# Mutating a minibinder against a bacterial DUF3565 protein

The target was a bacterial DUF3565 domain-containing protein.

Target sequence: MPASTQPGKPQPIHGFHQDEHGDWVAELACGHGQHVRHRPPWELRPWVSTEEGRHAQLGLILYCVRCLEPEDSPSTK

Starting binder sequence: SPSELLIAKMDVFDYYIEKAKRLRRLVKKAPSKKNIRKLIEARRTAEIMAMDIRMDIHKYVPESQKEDLLNFVNGLLDLIQ

The predicted pose of the binder on its target:
């Protein structure tokens, strides 16, 4: 399989916040933040738009891309 | 499933697009061979992901949505040049 089949290290979602542009960021157990965007034409995660949808995702696994990177990589915030 | 895989690839793509944006700002503020190399690598990784994603769009996305999605992916690549 090409390198694109390694989505990241599995991490439970502990919370969410919006970045300075209003885009949602999942707060992962590893301490990293990872964007969980949902906007046209890319409507992959309709749950992100509501507090109830986000709350339902707490504790579920998101694959952290940053965890696969060397230590010097810029942080996603 | 194909849509779950495409979602995961889009997360990786989004990560490298955002990384390239941050590195472009860093290079503008603090140009160095190391920072420029990091920027080139992030752009290259985003380009590789975009090629993979475009293949999946052609294979799995309904015809009515293909053009909009392809334009979106290509537009993100344009932002980091």
């Amino acid at each position: 399989m090409p390198a694109s089949t390694q989505p990241g290290k599995p991490q439970p979602i502990h919370g969410f916040h919006q970045d300075e542009h209003g885009d949602w960021v999942a707060e992962l157990a590893c301490g990293h933040g990872q964007h969980v965007r949902h906007r046209p034409p890319w409507e992959l995660r309709p749950w992100v738009s509501t507090e109830e949808g986000r709350h339902a995702q707490l504790g579920l696994i998101l694959y952290c891309v940053r965890c696969l990177e060397p230590e010097d990589s810029p942080s996603t915030k | 499933s194909p849509s779950e895989l495409l979602i995961a690839k889009m997360d990786v793509f989004d990560y490298y697009i955002e990384k390239a944006k941050r590195l472009r700002r860093l290079v503008k503020k603090a140009p160095s061979k190391k920072n420029i190399r990091k920027l080139i690598e992030a752009r290259r990784t985003a380009e590789i992901m975009a090629m993979d994603i475009r293949m999946d769009i052609h294979k799995y996305v309904p015809e009515s949505q293909k053009e909009d999605l392809l334009n979106f992916v290509n537009g993100l690549l344009d932002l980091i040049q």

All structures, and every verdict on whether binding rose, fell or held steady, came from computation rather than measurement.

## Along the binder's first helix

The first variant changed Val12 to Ala, and computed binding went up. Valine had rested against the target's Pro7 and Val65, whereas alanine kept only Val65. Meanwhile, binder Leu5 reached target Pro7, and binder Ala8 reached target Tyr63, suggesting that the smaller side chain let its neighbours settle closer. This variant became the parent sequence.

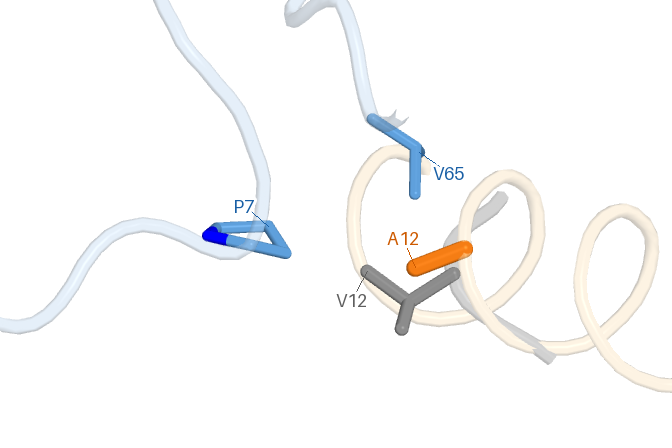
Val12 to Ala, with the old side chain gray, the new one orange, and target Pro7 and Val65 blue. Each close-up shows one of several predicted models, with close polar atoms joined by dashes; the text counts only contacts that most of the models share.

Next came Ile7 to Met, Phe13 to Leu and Glu18 to Asp, which together raised computed binding. Methionine traded isoleucine's contact with target Leu44 for Glu43 and Arg45. Asp18 formed a salt bridge with target Arg37, which the longer glutamate had only grazed, while position 13 had no stable target contact in either form. The new charge pair plausibly helped, though its effect was not isolated. All three mutations were kept.

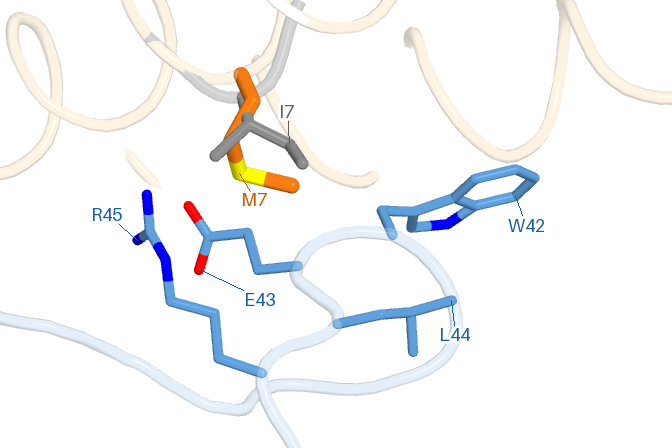
Ile7 to Met beside target Trp42, Glu43, Leu44 and Arg45.

## The second and third helices

With Thr45 to Asn and Lys59 to Asn, both in the second helix, computed binding rose again. Neither position held a steady contact with the target before or after, and binder Tyr16 lost its hydrogen bond to target Glu69, so the contacts did not explain the gain. Both mutations joined the parent sequence.

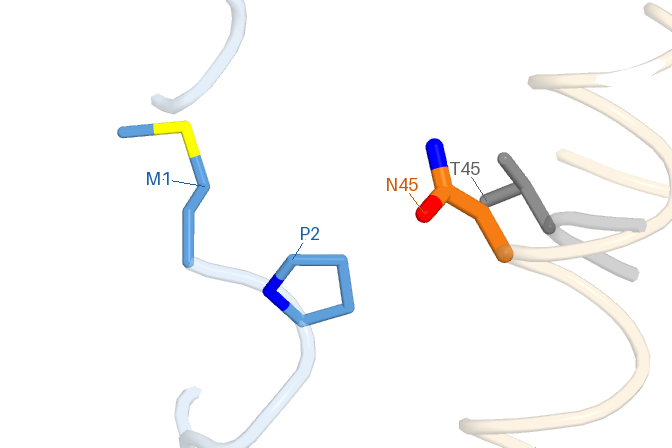
Thr45 to Asn, shown with target Met1 and Pro2.

Pairing Met49 to Asn in the second helix with Leu69 to Gly in the third also sent computed binding up. Position 49 gave up a faint contact with target Pro7, and glycine hardly reached target Trp42, where leucine had packed. However, binder Val61 now lay against that tryptophan, binder Asp68 switched from packing against it to hydrogen bonding with it, and binder Tyr16 recovered its bond to target Glu69. Removing bulk may have allowed a better fit around the indole ring. The pair was carried forward.

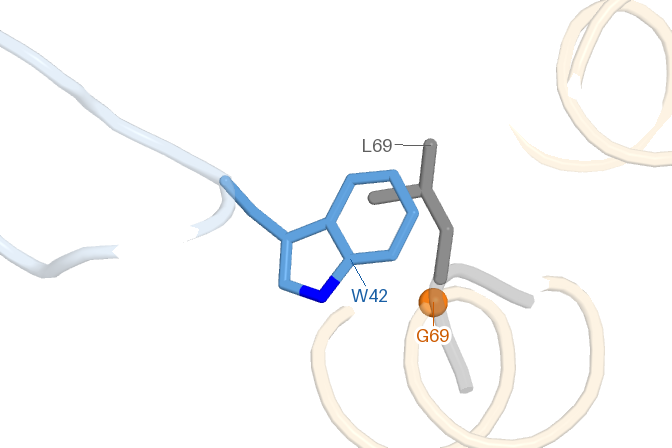
Leu69 to Gly beside target Trp42.

## The aromatic and acidic residues of the first helix

A variant combining Met7 to Asp, Tyr15 to Ile and Asn49 to Met lowered computed binding sharply. Asp7 only skimmed the target loop where methionine had packed. Tyr15 had lain against target Val65, Arg66 and Glu69 and hydrogen bonded to the last, but isoleucine retained just Val65. Position 49 still had no stable contact, and the binder shifted on the target. Either loss in the first helix could have been responsible, and the parent sequence was retained.

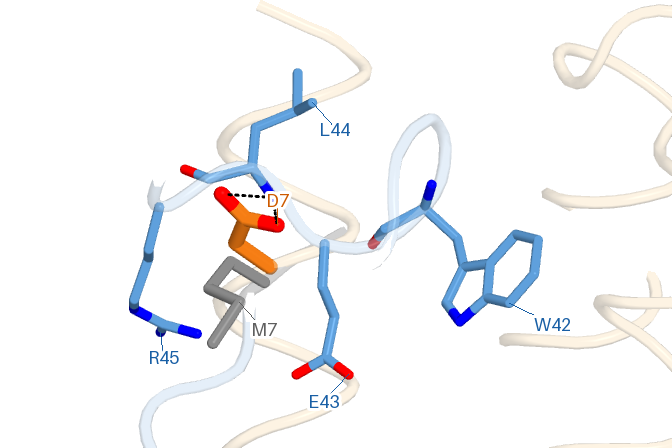
Met7 to Asp near target Trp42, Glu43, Leu44 and Arg45, with the old binder overlaid on the new pose.

Computed binding also fell steeply with Ala12 to Val and Asp14 to Tyr. Asp14 had formed salt bridges with target Arg37 and Arg39. Tyrosine offered packing and hydrogen bonds in the same area, but no negative charge. Valine pressed against target Pro7 and Val65 again, reversing an earlier favourable mutation, so both changes may have contributed. Neither was kept.

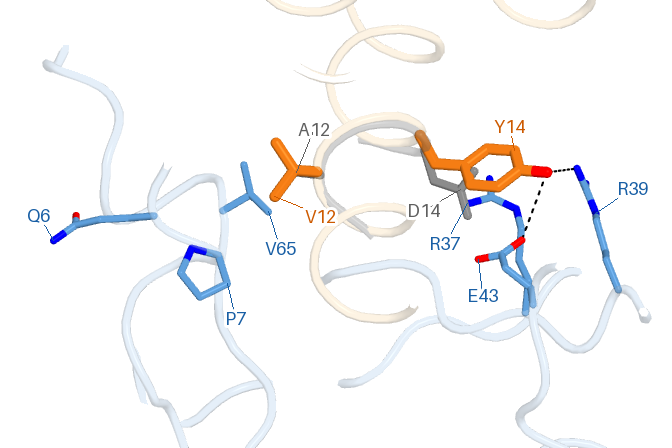
Asp14 to Tyr and Ala12 to Val with target Gln6, Pro7, Arg37, Arg39, Glu43 and Val65.

On its own, Asp14 to Lys brought computed binding down. Aspartate had sat near the like-charged target Glu43, and lysine turned that into a salt bridge. It also put a positive charge beside target Arg37 and Arg39. Complementing the arginines apparently mattered more than satisfying the glutamate, and Asp14 stayed.

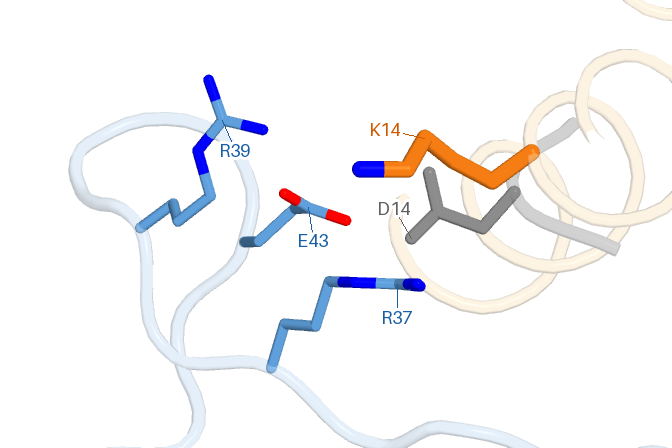
Asp14 to Lys among target Arg37, Arg39 and Glu43.

Met10 to Leu, Tyr15 to Ala and Gln65 to Phe produced a large drop in computed binding and were discarded. Leu10 kept contact with target Glu43 and added Trp42, which position 65, in the third helix, touched in either form. Ala15 reached only target Val65, and both hydrogen bonds from the binder's tyrosines to target Glu69 disappeared. Losing the Tyr15 ring and hydroxyl seemed the likeliest cause, although this variant could not separate the mutations.

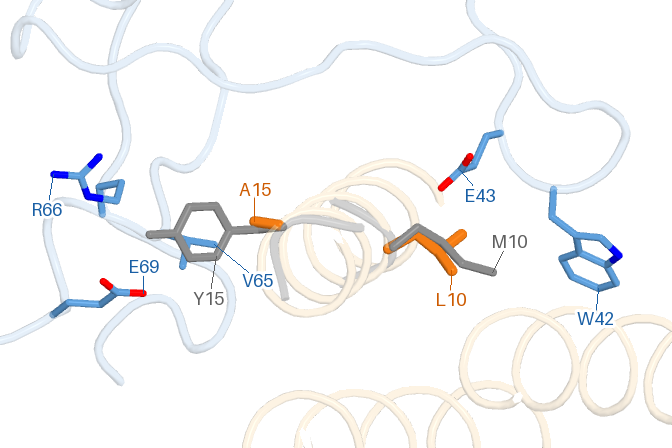
Tyr15 to Ala and Met10 to Leu with target Trp42, Glu43, Val65, Arg66 and Glu69.

After the single mutation Tyr16 to Leu, computed binding went far down. Tyrosine had packed against target Val65 and hydrogen bonded to Glu69; leucine, shorter and without a hydroxyl, did neither. The binder moved, losing the contacts from its Leu5, Ala8 and Asp14 to target Pro7, Tyr63 and Arg39, respectively. Tyr16, which appeared to help position the whole helix, was retained.

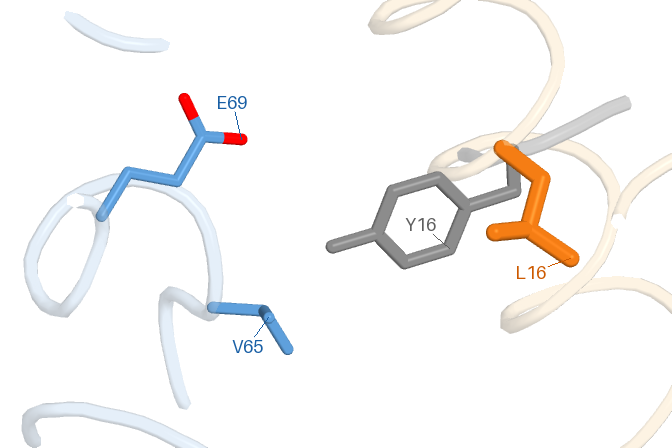
Tyr16 to Leu beside target Val65 and Glu69.

Changing Asp11 to Glu cut computed binding heavily. Both acids formed a salt bridge with target Arg45, but with glutamate the binder shifted and lost those same contacts to target Pro7, Tyr63 and Arg39. The extra methylene may have made the bridge incompatible with the original placement. New contacts, including a salt bridge from binder Arg22 to target Glu69, did not compensate, and the mutation was dropped.

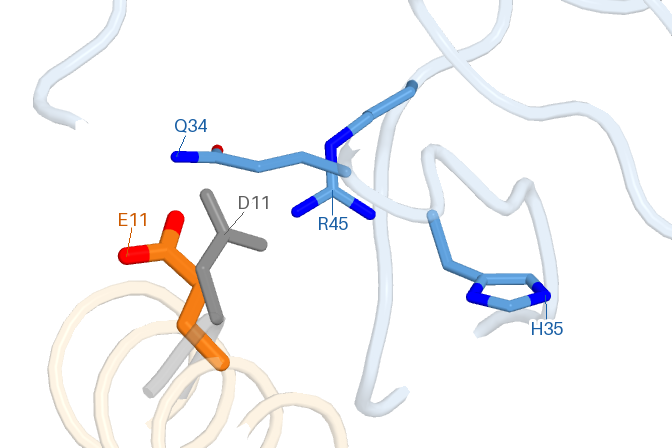
Asp11 to Glu with target Gln34, His35 and Arg45.

When Asp14 to Ile, Tyr15 to Arg and Asn45 to Gly were combined, computed binding plunged. The binder could not be placed reliably, so its new contacts were unknown. Removing both the acid facing the target's arginines and the ring against its Val65, Arg66 and Glu69 offered a plausible explanation. The parent sequence stood.

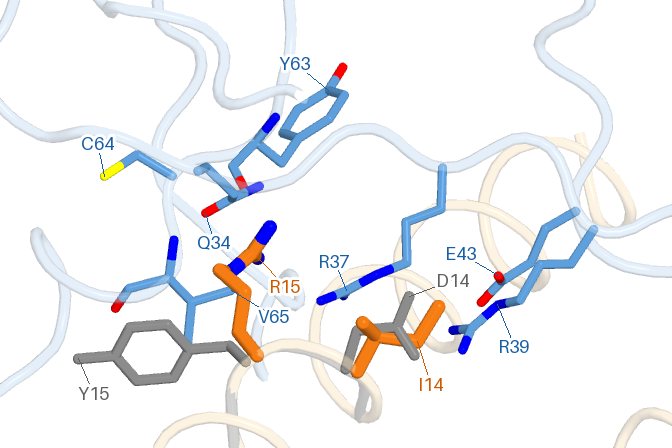
Tyr15 to Arg and Asp14 to Ile, overlaid on the earlier pose, with target Gln34, Arg37, Arg39, Glu43, Tyr63, Cys64 and Val65.

Computed binding declined with Ala12 to Ser and Asp14 to Val, and neither was adopted. Serine, like alanine, made only glancing contacts. Valine merely brushed target Arg37, Arg39 and Glu43, so the missing salt bridges were the more likely cost.

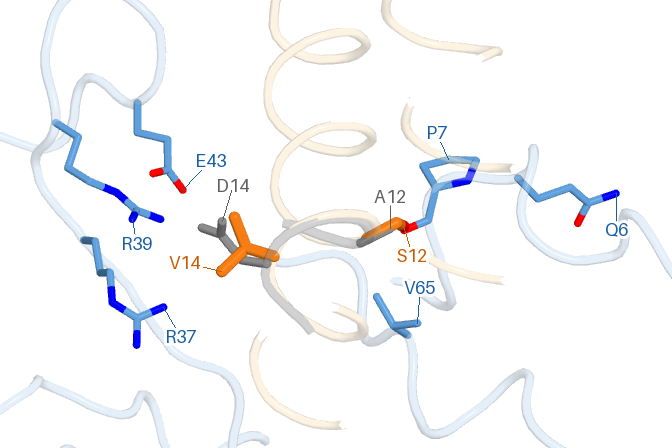
Asp14 to Val and Ala12 to Ser with target Gln6, Pro7, Arg37, Arg39, Glu43 and Val65.

Lys9 to Arg together with Tyr16 to Leu drove computed binding far below that of the parent sequence. Arg9 lost lysine's contact with target Pro7, Leu16 lost target Val65 and Glu69, and the binder shifted. This rejected variant resembled Tyr16 to Leu alone, so the leucine was probably enough to explain it.

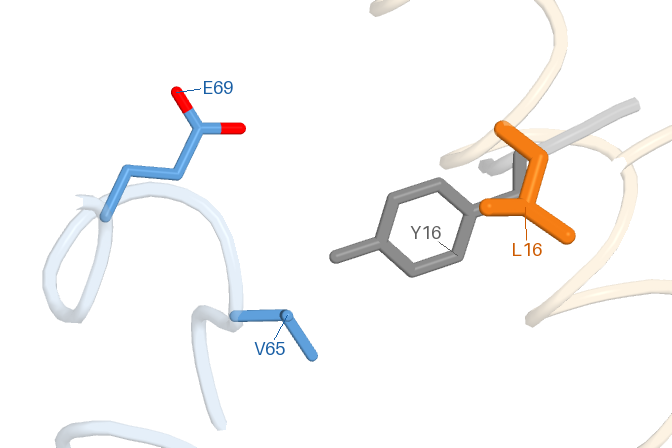
Tyr16 to Leu, shown with target Val65 and Glu69.

Tyr15 to Lys, tried alone, lowered computed binding greatly. The flexible lysine replaced none of the tyrosine's contacts with target Val65, Arg66 and Glu69, and only grazed target Gln34 as the binder moved. A positive charge was evidently no substitute for the ring and its hydroxyl, so Tyr15 remained.

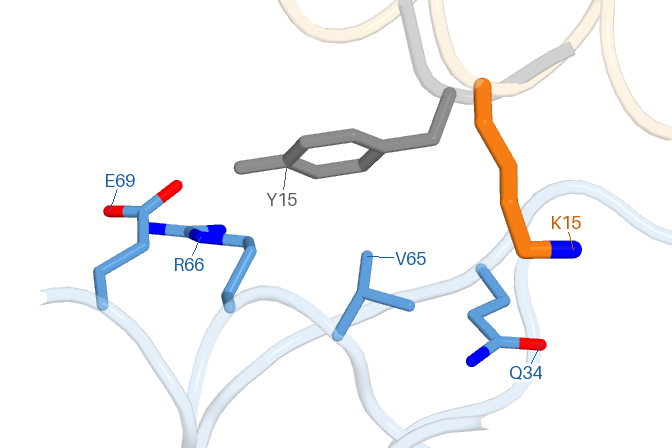
Tyr15 to Lys with target Gln34, Val65, Arg66 and Glu69.

## Around the target's Pro7 and Trp42

With Met7 to Ile, Ala12 to Leu and Gln65 to Glu, computed binding went down. Ile7 added contact with target Leu44, position 65 moved from target Trp42 to Pro41, and Leu12 found no steady partner. The binder shifted, losing contacts with target Pro7, Tyr63 and Arg39. Excess bulk at position 12 would fit the earlier preference for alanine over valine, but was not isolated here. The variant was set aside.

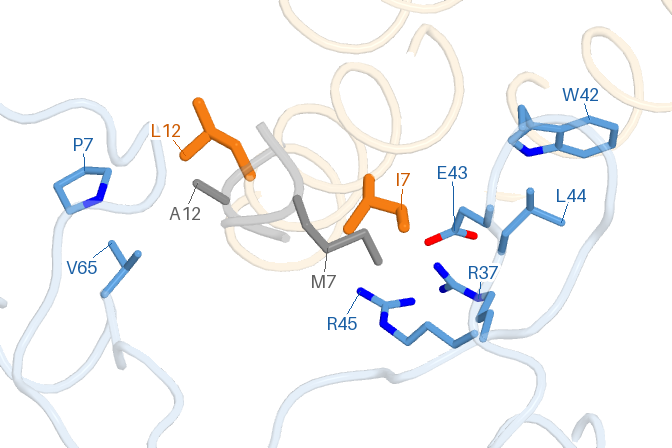
Met7 to Ile and Ala12 to Leu with target Pro7, Arg37, Trp42, Glu43, Leu44, Arg45 and Val65.

Ala8 to His and Asp68 to Glu likewise reduced computed binding and were not kept. Alanine had nestled against target Pro7 and Tyr63, whereas histidine held no stable contact in the shifted complex. Glu68 touched target Trp42 without aspartate's hydrogen bond. Either larger side chain might have disturbed the fit.

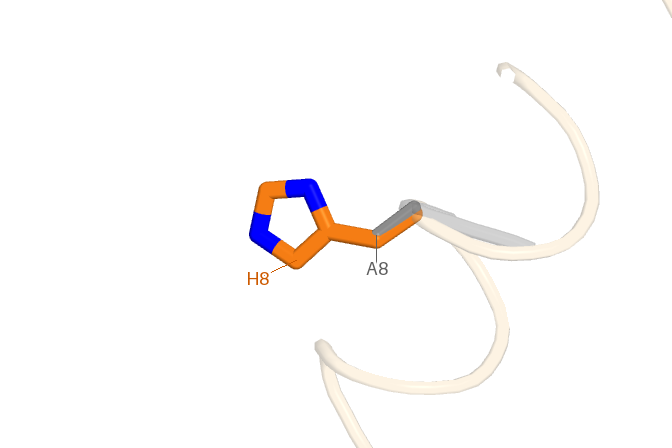
Ala8 to His, with the old binder overlaid on the new pose and no target residue near enough to draw.

## The interface as a whole

The best design was the fourth variant, with computed binding far above the start. It carried Ile7 to Met, Val12 to Ala, Phe13 to Leu, Glu18 to Asp, Thr45 to Asn, Met49 to Asn, Lys59 to Asn and Leu69 to Gly.

Final binder sequence: SPSELLMAKMDALDYYIDKAKRLRRLVKKAPSKKNIRKLIEARRNAEINAMDIRMDIHNYVPESQKEDGLNFVNGLLDLIQ

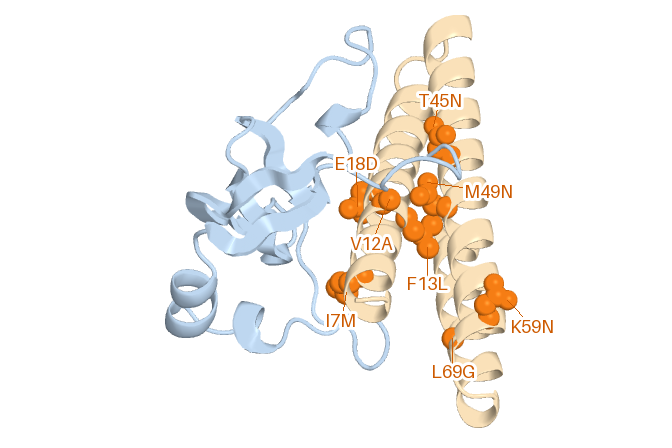
The final complex, with the target pale blue, the binder pale orange and side chains that differ from the start as orange spheres.

The predictions favoured a first helix that presented short acids to the target's arginines: binder Asp11 to Arg45, Asp14 to Arg37 and Arg39, and, less directly tested, Asp18 to Arg37. They also favoured tyrosines at binder positions 15 and 16, packing against target Val65 and hydrogen bonding to Glu69, with binder Lys19 adding a salt bridge to that glutamate.

Near target Pro7, alanine suited binder position 12 and possibly position 8. Binder Met7 and Met10 lay against target Glu43, while binder Val61, Gln65, Asp68 and Phe72 surrounded target Trp42, though their individual contributions were not isolated. The predictions argued against adding bulk at position 12, lengthening Asp11, removing or reversing the charge of Asp14, and replacing either tyrosine.